Designing a minibinder against an Escherichia DUF3168 domain-containing protein

The starting design is a three-helix minibinder of 63 residues, set against a DUF3168 domain-containing protein from Escherichia. All the structures and binding effects here are computed, and none has been measured.

Target: MKLISNVKKSIMTVLNSFEPLTQRQTIGTGVKSFQLVSTVYNLNRQCFSSMDMMGDFTFDFIVSNIPGTVPVDYDDVVEHVLSNYSNVFRTNNIGVLSIEFENTSDNHDKTMGDMNTLLFRINITAIEK

Starting design: GIFLYDFILEYLKPTREEYEEYIRAFKRFKREKAPKPRTPEELYEALAEFLEEFVRKLLRRRQ

Predicted starting complex, target first:
């Protein structure tokens, strides 16, 4: 179970560090929160080890913007994750073997007051040391 | 050890095409070779072999 919790902790840490944009609200985009909506995983259990060493993870997220700010750009989220994930996962003793993004923008609602949301999916294959 | 593959991907800075090629090769590895190891050490060895082979191909192509 340490693999699952450490991968989840790592991706949440990476996403929550996106806050530098919220601290610069006078220049545009603000993020209120990243909400983890769904987690799906499959572990590789080819050995009798009690360690679940490798697994596939699918995380679905909703991004909520600060009211009155420019909605977050999906490409900025992707760039942030790709630029920052390796050190965070490494600190938690997790190797990332693949990371892929799926934009599911068909599900966001642009008309809910002054709030906008973005739904996206991150697929990760990870291994624990 | 296992941390080498993190540096490989970060250090190589693959193009979109190169990363897509890596993903296809890695998905094949997951189907065909990742289930065969019976110990963690055998899995690490299989993974290291896969990564070395891919990196070698990539670097040769970039020449």
């Amino acid at each position: 179970m340490k693999l699952i919790s450490n991968v989840k902790k790592s991706i949440m840490t990476v996403l929550n560090s996106f806050e530098p944009l919220t601290q610069r609200q006078t220049i545009g985009t603000g993020v209120k929160s990243f909400q983890l909506v769904s987690t799906v995983y499959n572990l590789n259990r080819q050995c009798f080890s009690s360690m679940d060493m490798m697994g596939d993870f699918t995380f679905d997220f909703i991004v909520s913007n600060i009211p009155g700010t420019v909605p977050v750009d999906y490409d900025d989220v992707v760039e942030h994750v790709l630029s920052n994930y390796s050190n965070v996962f490494r600190t938690n003793n997790i190797g990332v073997l693949s990371i892929e993004f799926e934009n599911t923008s068909d599900n966001h609602d642009k008309t809910m007051g002054d709030m906008n949301t973005l739904l996206f999916r991150i697929n990760i294959t990870a291994i624990e040391k | 050890g296992i941390f080498l593959y993190d540096f490989i991907l970060e250090y190589l800075k693959p193009t979109r095409e190169e990363y897509e090629e890596y993903i296809r090769a890695f998905k094949r590895f997951k189907r065909e070779k990742a289930p065969k190891p019976r110990t963690p050490e055998e899995l690490y060895e299989a993974l290291a072999e896969f990564l070395e082979e891919f990196v070698r191909k990539l670097l040769r192509r970039r020449q």

The binder lies across the target's strands, with its Tyr5, Phe26 and Leu47 gathered around target Leu97. Binder Lys30 pairs with target Asp56, Tyr44 covers target Met53 and Ile127, and Glu10 reaches Ser86 and Arg90 on a target helix. Each step edits the running best, initially this design.

Step 1. Do Tyr22Leu and Leu47Ile damage binding to the target? Result: They do; predicted binding suffers badly. Tyr22, in the binder's second helix, hydrogen-bonds to the backbone of target Leu97, and Leu47, in the third, rests against that same residue. The variant cannot be placed reliably. Leucine has no hydroxyl to keep the bond, a plausible cause, but the paired edits leave the blame unsettled.

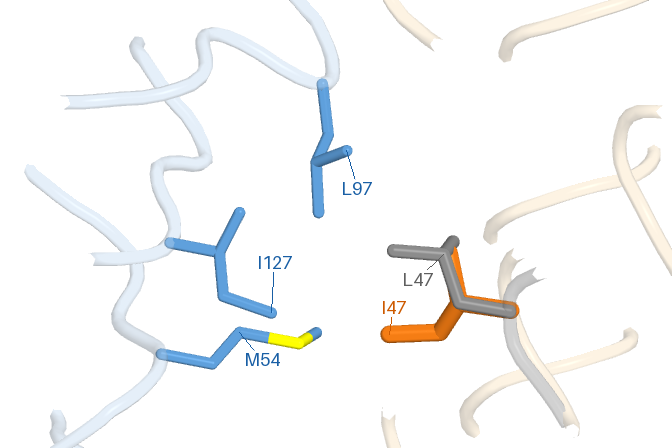
Leu47Ile, with the variant laid onto the earlier pose, shows the old side chain in gray, the new in orange and target Met54, Leu97 and Ile127 in blue. Here and below, any dashes link polar atoms that lie close in one sampled model; the description keeps to bonds found in a majority of the models.

Step 2. Consider Glu10Lys. Does it raise, lower or preserve binding? Result: It is predicted to preserve it. Glu10, in the first helix, hydrogen-bonds to target Ser86 and forms a salt bridge with Arg90, whereas lysine only grazes Ser86. Since reversing the charge costs so little, that bridge seems dispensable. The running best stays.

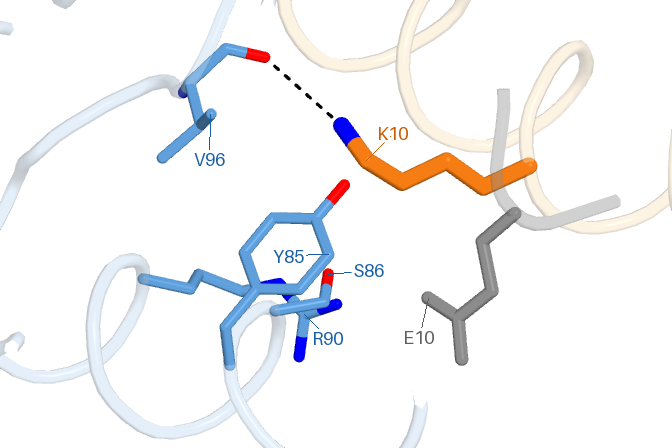
Glu10Lys is shown near target Ser86 and Arg90.

Step 3. If a variant with Ile2Thr and Phe3Glu were built, would it beat the running best? Result: Probably not; they are predicted to be even. Both original residues, in the opening loop, lean on target Lys129. Threonine meets target Ile127 instead, and glutamate finds no lasting partner. Those greasy contacts with Lys129 appear optional, and the edits are set aside.

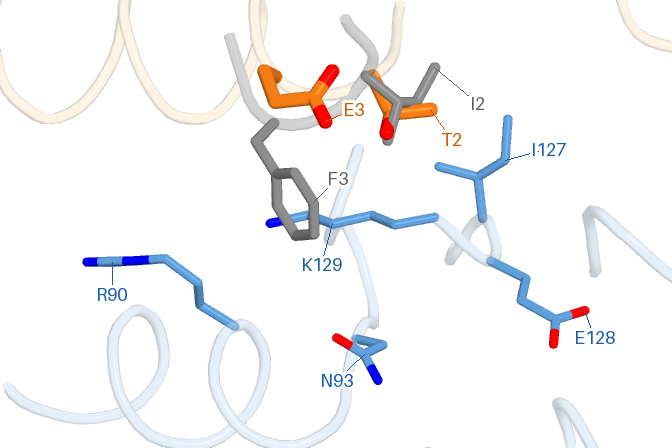
Ile2Thr and Phe3Glu are shown with target Arg90, Ile127 and Lys129.

Step 4. Would you expect Phe26Leu to help the binder engage the target? Result: Yes, the prediction says it should. In the second helix, phenylalanine spans target Leu97, Ser98 and Thr125, while leucine keeps to Leu97. Binder Leu43 gains target Ile127, although Ile23 leaves target Ser98 and Lys27 loses its salt bridge to target Glu100. A smaller hydrophobic side chain may let the helices settle more comfortably. This becomes the running best.

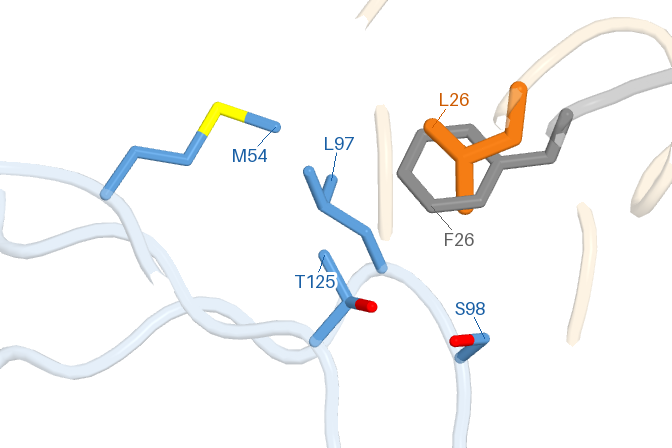
Phe26Leu is shown against target Leu97, Ser98 and Thr125.

Step 5. Do Leu9Met and Arg38Gln weaken binding? Result: They don't; computed binding is stable. Leu9, in the first helix, only brushes target Tyr85, and methionine makes no lasting contact. Loop position 38 trades a light touch on target Ser50 and Met51 for one on Ser49. Both sites look peripheral, and despite a new hydrogen bond from binder Asp6 to target Tyr85, the running best stands.

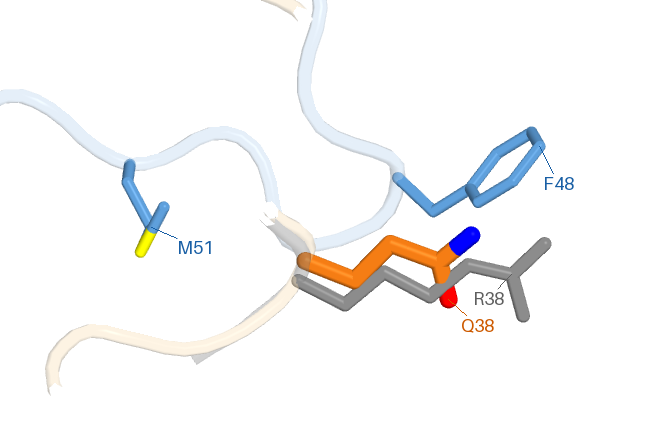
Arg38Gln is shown near target Phe48 and Met51.

Step 6. Take Leu26Ser with Tyr44Arg. Does binding rise, fall or hold? Result: It is predicted to fall sharply. Leu26 covers target Leu97, while Tyr44, in the third helix, lies on target Ile127 and Lys129 and hydrogen-bonds to the Glu128 backbone. The variant has no dependable placement. Serine gives up hydrophobic surface and arginine brings positive charge near Lys129, so either could be responsible.

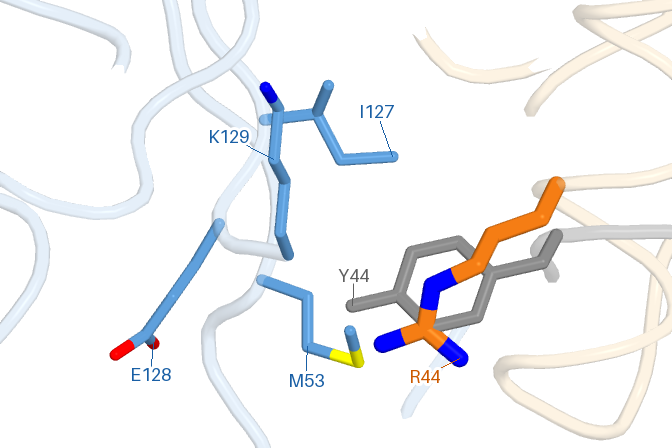
Tyr44Arg is shown with target Met53, Ile127, Glu128 and Lys129.

Step 7. Would a Thr39Ser variant outdo the running best? Result: Probably not; the prediction has them level. This loop threonine just skims target Met51, and serine, a methyl group smaller, holds no contact. There seems to be little to lose here, and the running best is unchanged.

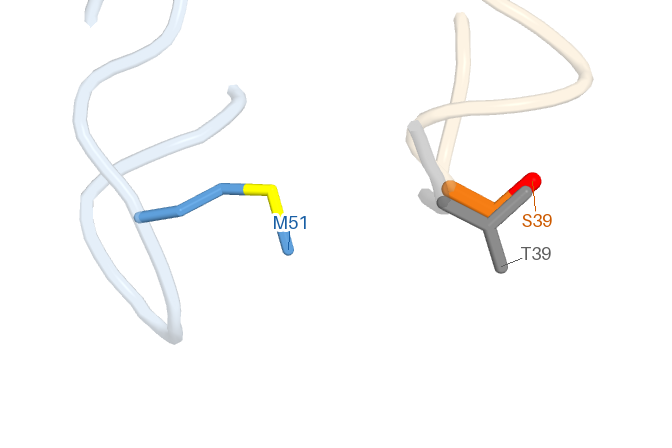
Thr39Ser is shown beside target Met51.

Step 8. Should Phe3Tyr and Glu10Lys help the binder engage? Result: Yes, predicted engagement improves. Phe3 only grazes target Arg90 and Lys129, but tyrosine settles against Arg90, a common partner for aromatic rings. Lys10 gives up the hydrogen bond to target Ser86, while binder Tyr5 exchanges target Gly95 for Ser98 and Ile99. Glu10Lys alone was neutral on an earlier design, which points toward Tyr3 without isolating it. Both edits carry forward.

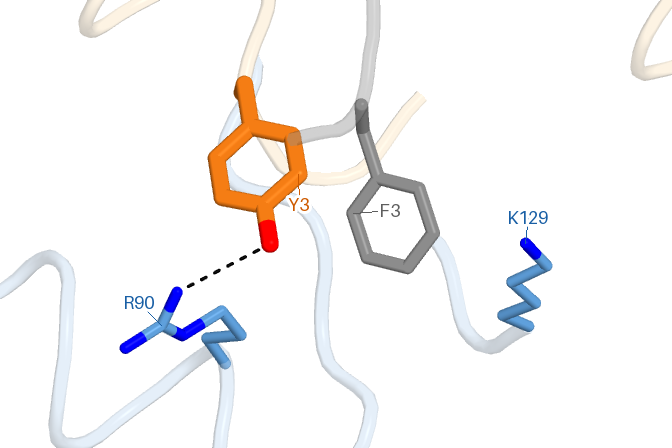
Phe3Tyr is shown with target Arg90 and Lys129.

Step 9. Do Pro40Lys and Tyr44Asn harm binding? Result: They do; the computed loss is large. In the third helix, Pro40 sits against target Met51 and Met53; lysine keeps Met53 and reaches Lys129, bonding to its backbone. Asparagine, however, barely reaches target Ile127, where tyrosine covered Met53, Ile127 and Lys129 and bonded to the Glu128 backbone. Losing that broad ring is the likelier cause, though both edits are involved.

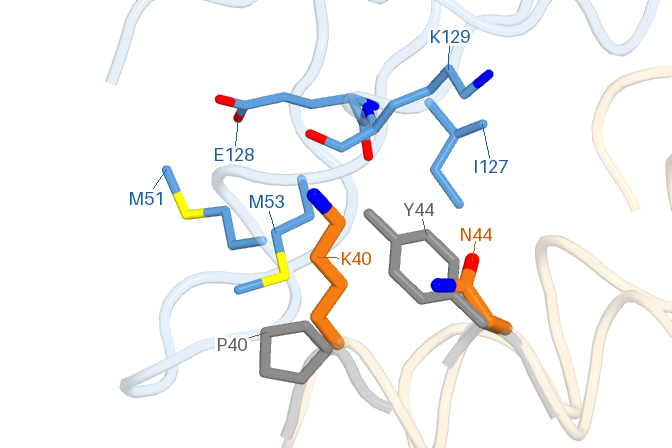
Pro40Lys and Tyr44Asn are shown with target Met51, Met53, Ile127, Glu128 and Lys129.

Step 10. Consider Tyr19Arg with Leu47Ile. Do they raise, lower or preserve binding? Result: They are predicted to raise it. Tyr19, in the second helix, only brushes target Ile99 and Glu100, and arginine finds no stable partner. Ile47 keeps target Leu97 but lets go of Ile127. Binder Tyr5 swaps its hydrogen bond to target Ile99 for a backbone-to-backbone bond with Val96, and Asp6 meets target Ser86. The gain may be indirect, and both edits join the running best. That isoleucine is tolerated here casts suspicion on Tyr22Leu in step 1.

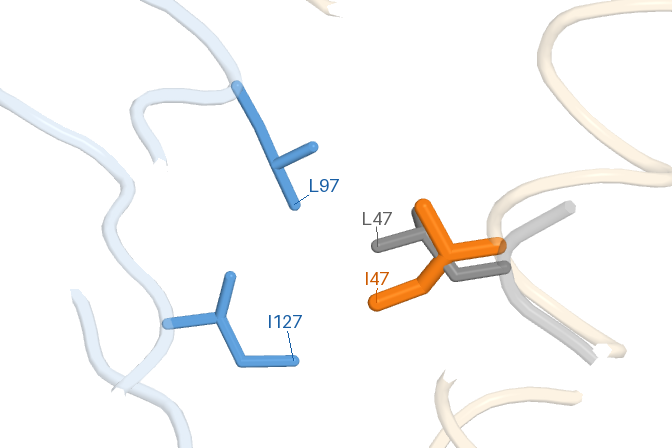
Leu47Ile is shown against target Leu97 and Ile127.

Step 11. Would a variant carrying Leu4Met and Leu43Met beat the running best? Result: Probably not; they are modelled as even. In the first helix, position 4 loses faint contacts with target Gly95 through Leu97 and with Lys129. In the third, methionine sits more loosely on target Ile127 than Leu43 did. These swaps conserve hydrophobic character, which may explain the tolerance. Neither is kept.

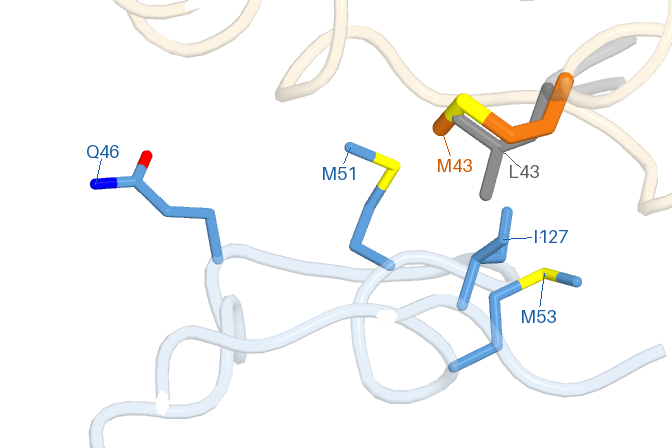
Leu43Met is shown among target Gln46, Met51, Met53 and Ile127.

Step 12. Would you expect Leu51His to aid engagement? Result: No, it is predicted to hinder it severely. Leu51, in the third helix, has no persistent contact with the target, yet the histidine variant cannot be positioned with confidence. Interface contacts do not explain this. Perhaps a polar ring disrupts the hydrophobic packing that holds the binder's helices together.

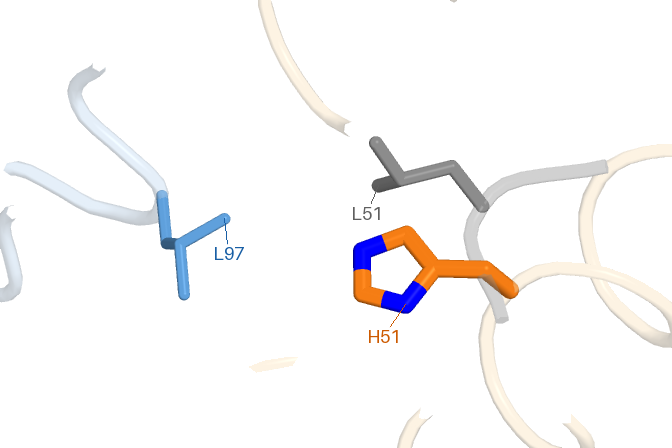
Leu51His is shown near target Leu97.

Step 13. Does Asp6Tyr damage binding? Result: It does; predicted binding drops steeply. Asp6, in the first helix, hydrogen-bonds to target Ser86 and, through its backbone, to Tyr85. Tyrosine bonds to Tyr85 and the Val96 backbone and lies against Val96 and Leu97. But the binder shifts, and its Tyr5 loses target Leu97, Ser98 and the backbone bond to Val96. The bulky ring seems to win its contacts by displacing its neighbor.

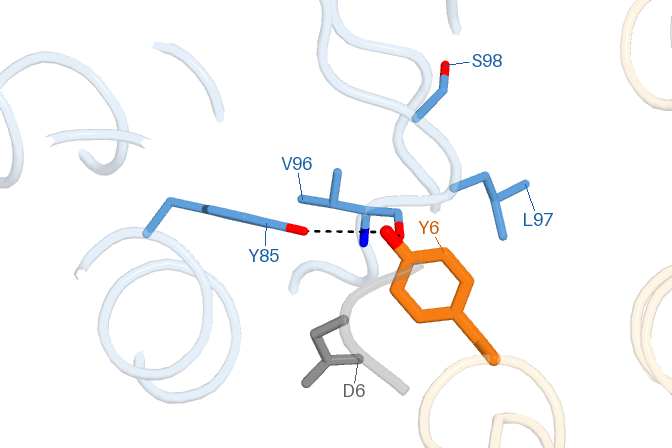
Asp6Tyr, with the old binder laid onto the new pose, is shown beside target Tyr85, Val96, Leu97 and Ser98.

Step 14. Take Gly1Ser with Thr39Ser. Does binding rise, fall or hold? Result: It rises in the prediction. Position 1 has no lasting target contact before or after, and Ser39 gains only a glancing one with target Phe48. Elsewhere, binder Tyr3 reaches target Gly95 and Asp6 nestles against target Tyr85, replacing its backbone hydrogen bond, while Tyr5 loses target Ile99 and its bond to Val96. The edited residues' own contacts hardly explain the gain, and Thr39Ser alone was neutral earlier. Both carry forward.

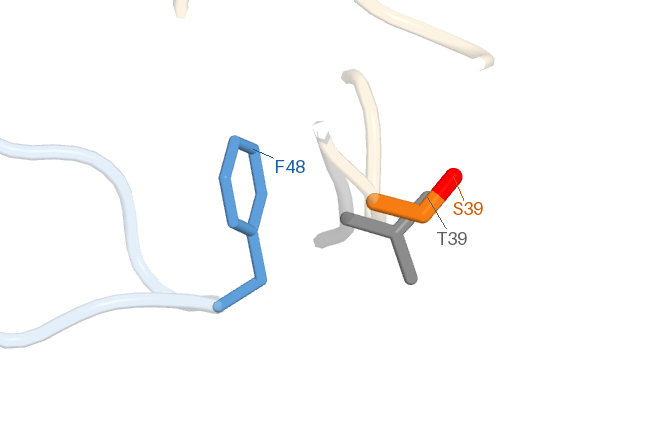
Thr39Ser is shown near target Phe48.

Step 15. If Leu12Tyr and Pro37Ala were built in, would the variant beat the running best? Result: Probably not; it is predicted to fall far short. Position 12, in the first helix, stays clear of the target, and loop position 37 still skims target Cys47 and Phe48, now Gln46 too. Binder Ile2 loses target Lys129, and Tyr5 loses target Val96. These small changes explain little; a crowded binder core or a floppier loop might be responsible.

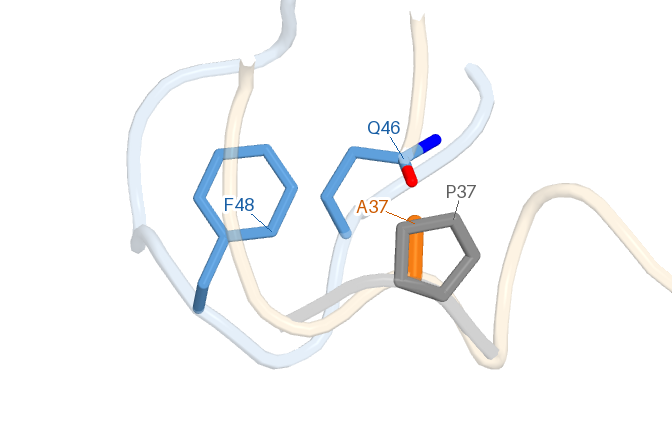
Pro37Ala is shown with target Gln46 and Phe48.

Step 16. Should Leu9Met and Pro40Arg help the binder engage? Result: No, modelled engagement seems unaffected. Met9 loses leucine's light contacts with target Leu82, Tyr85 and Ile99, and Arg40 keeps target Met53 but not Phe48. Binder Tyr5 bonds to the target's Ile99 backbone, while Tyr22 loosens against target Leu97. Neither edit is kept. Tolerance of a long, positive side chain at position 40 further implicates Tyr44Asn in step 9.

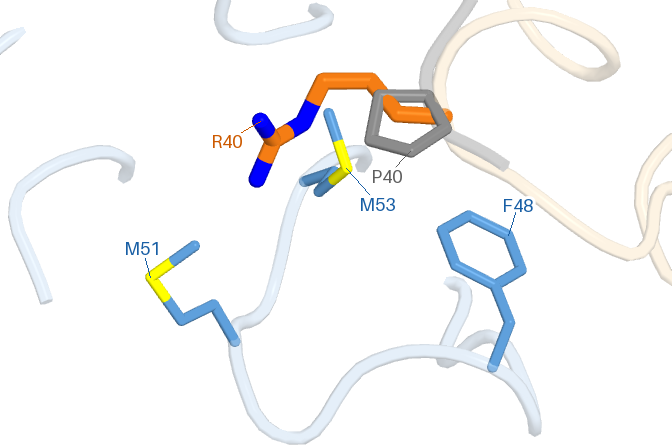
Pro40Arg is shown with target Phe48, Met51 and Met53.

The overall best is the design from step 14, predicted to bind far better than the start and with a confidently modelled interface. It carries Gly1Ser, Phe3Tyr, Glu10Lys, Tyr19Arg, Phe26Leu, Thr39Ser and Leu47Ile.

Final design: SIYLYDFILKYLKPTREEREEYIRALKRFKREKAPKPRSPEELYEAIAEFLEEFVRKLLRRRQ

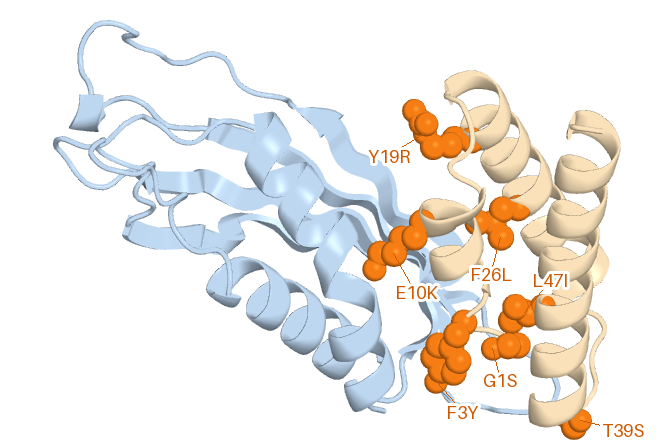
The final complex shows the target in pale blue, the binder in pale orange and the side chains that differ from the start as orange spheres.

What does this target want from a binder? The predictions favor hydrophobic cover over target Leu97 and Ile127, supplied by binder Tyr5, Leu26, Leu43 and Ile47, with leucine preferred to phenylalanine at 26. They favor tyrosines at binder positions 22 and 44, which combine packing with hydrogen bonds to the backbone of target Leu97 and Glu128. Along the target's helix, they favor a small polar Asp6 beside Tyr85 and Ser86, and probably Tyr3 against Arg90. Binder Lys30 retains its salt bridge to target Asp56, though no edit tests it, while positions 9, 10, 38 and 39 look forgiving.

The predictions argue against a bulky ring at binder position 6 and histidine at 51. Less certainly, because the edits came in pairs, they argue against replacing Tyr22 or Tyr44, making position 26 small and polar, or disturbing Leu12 and Pro37 together.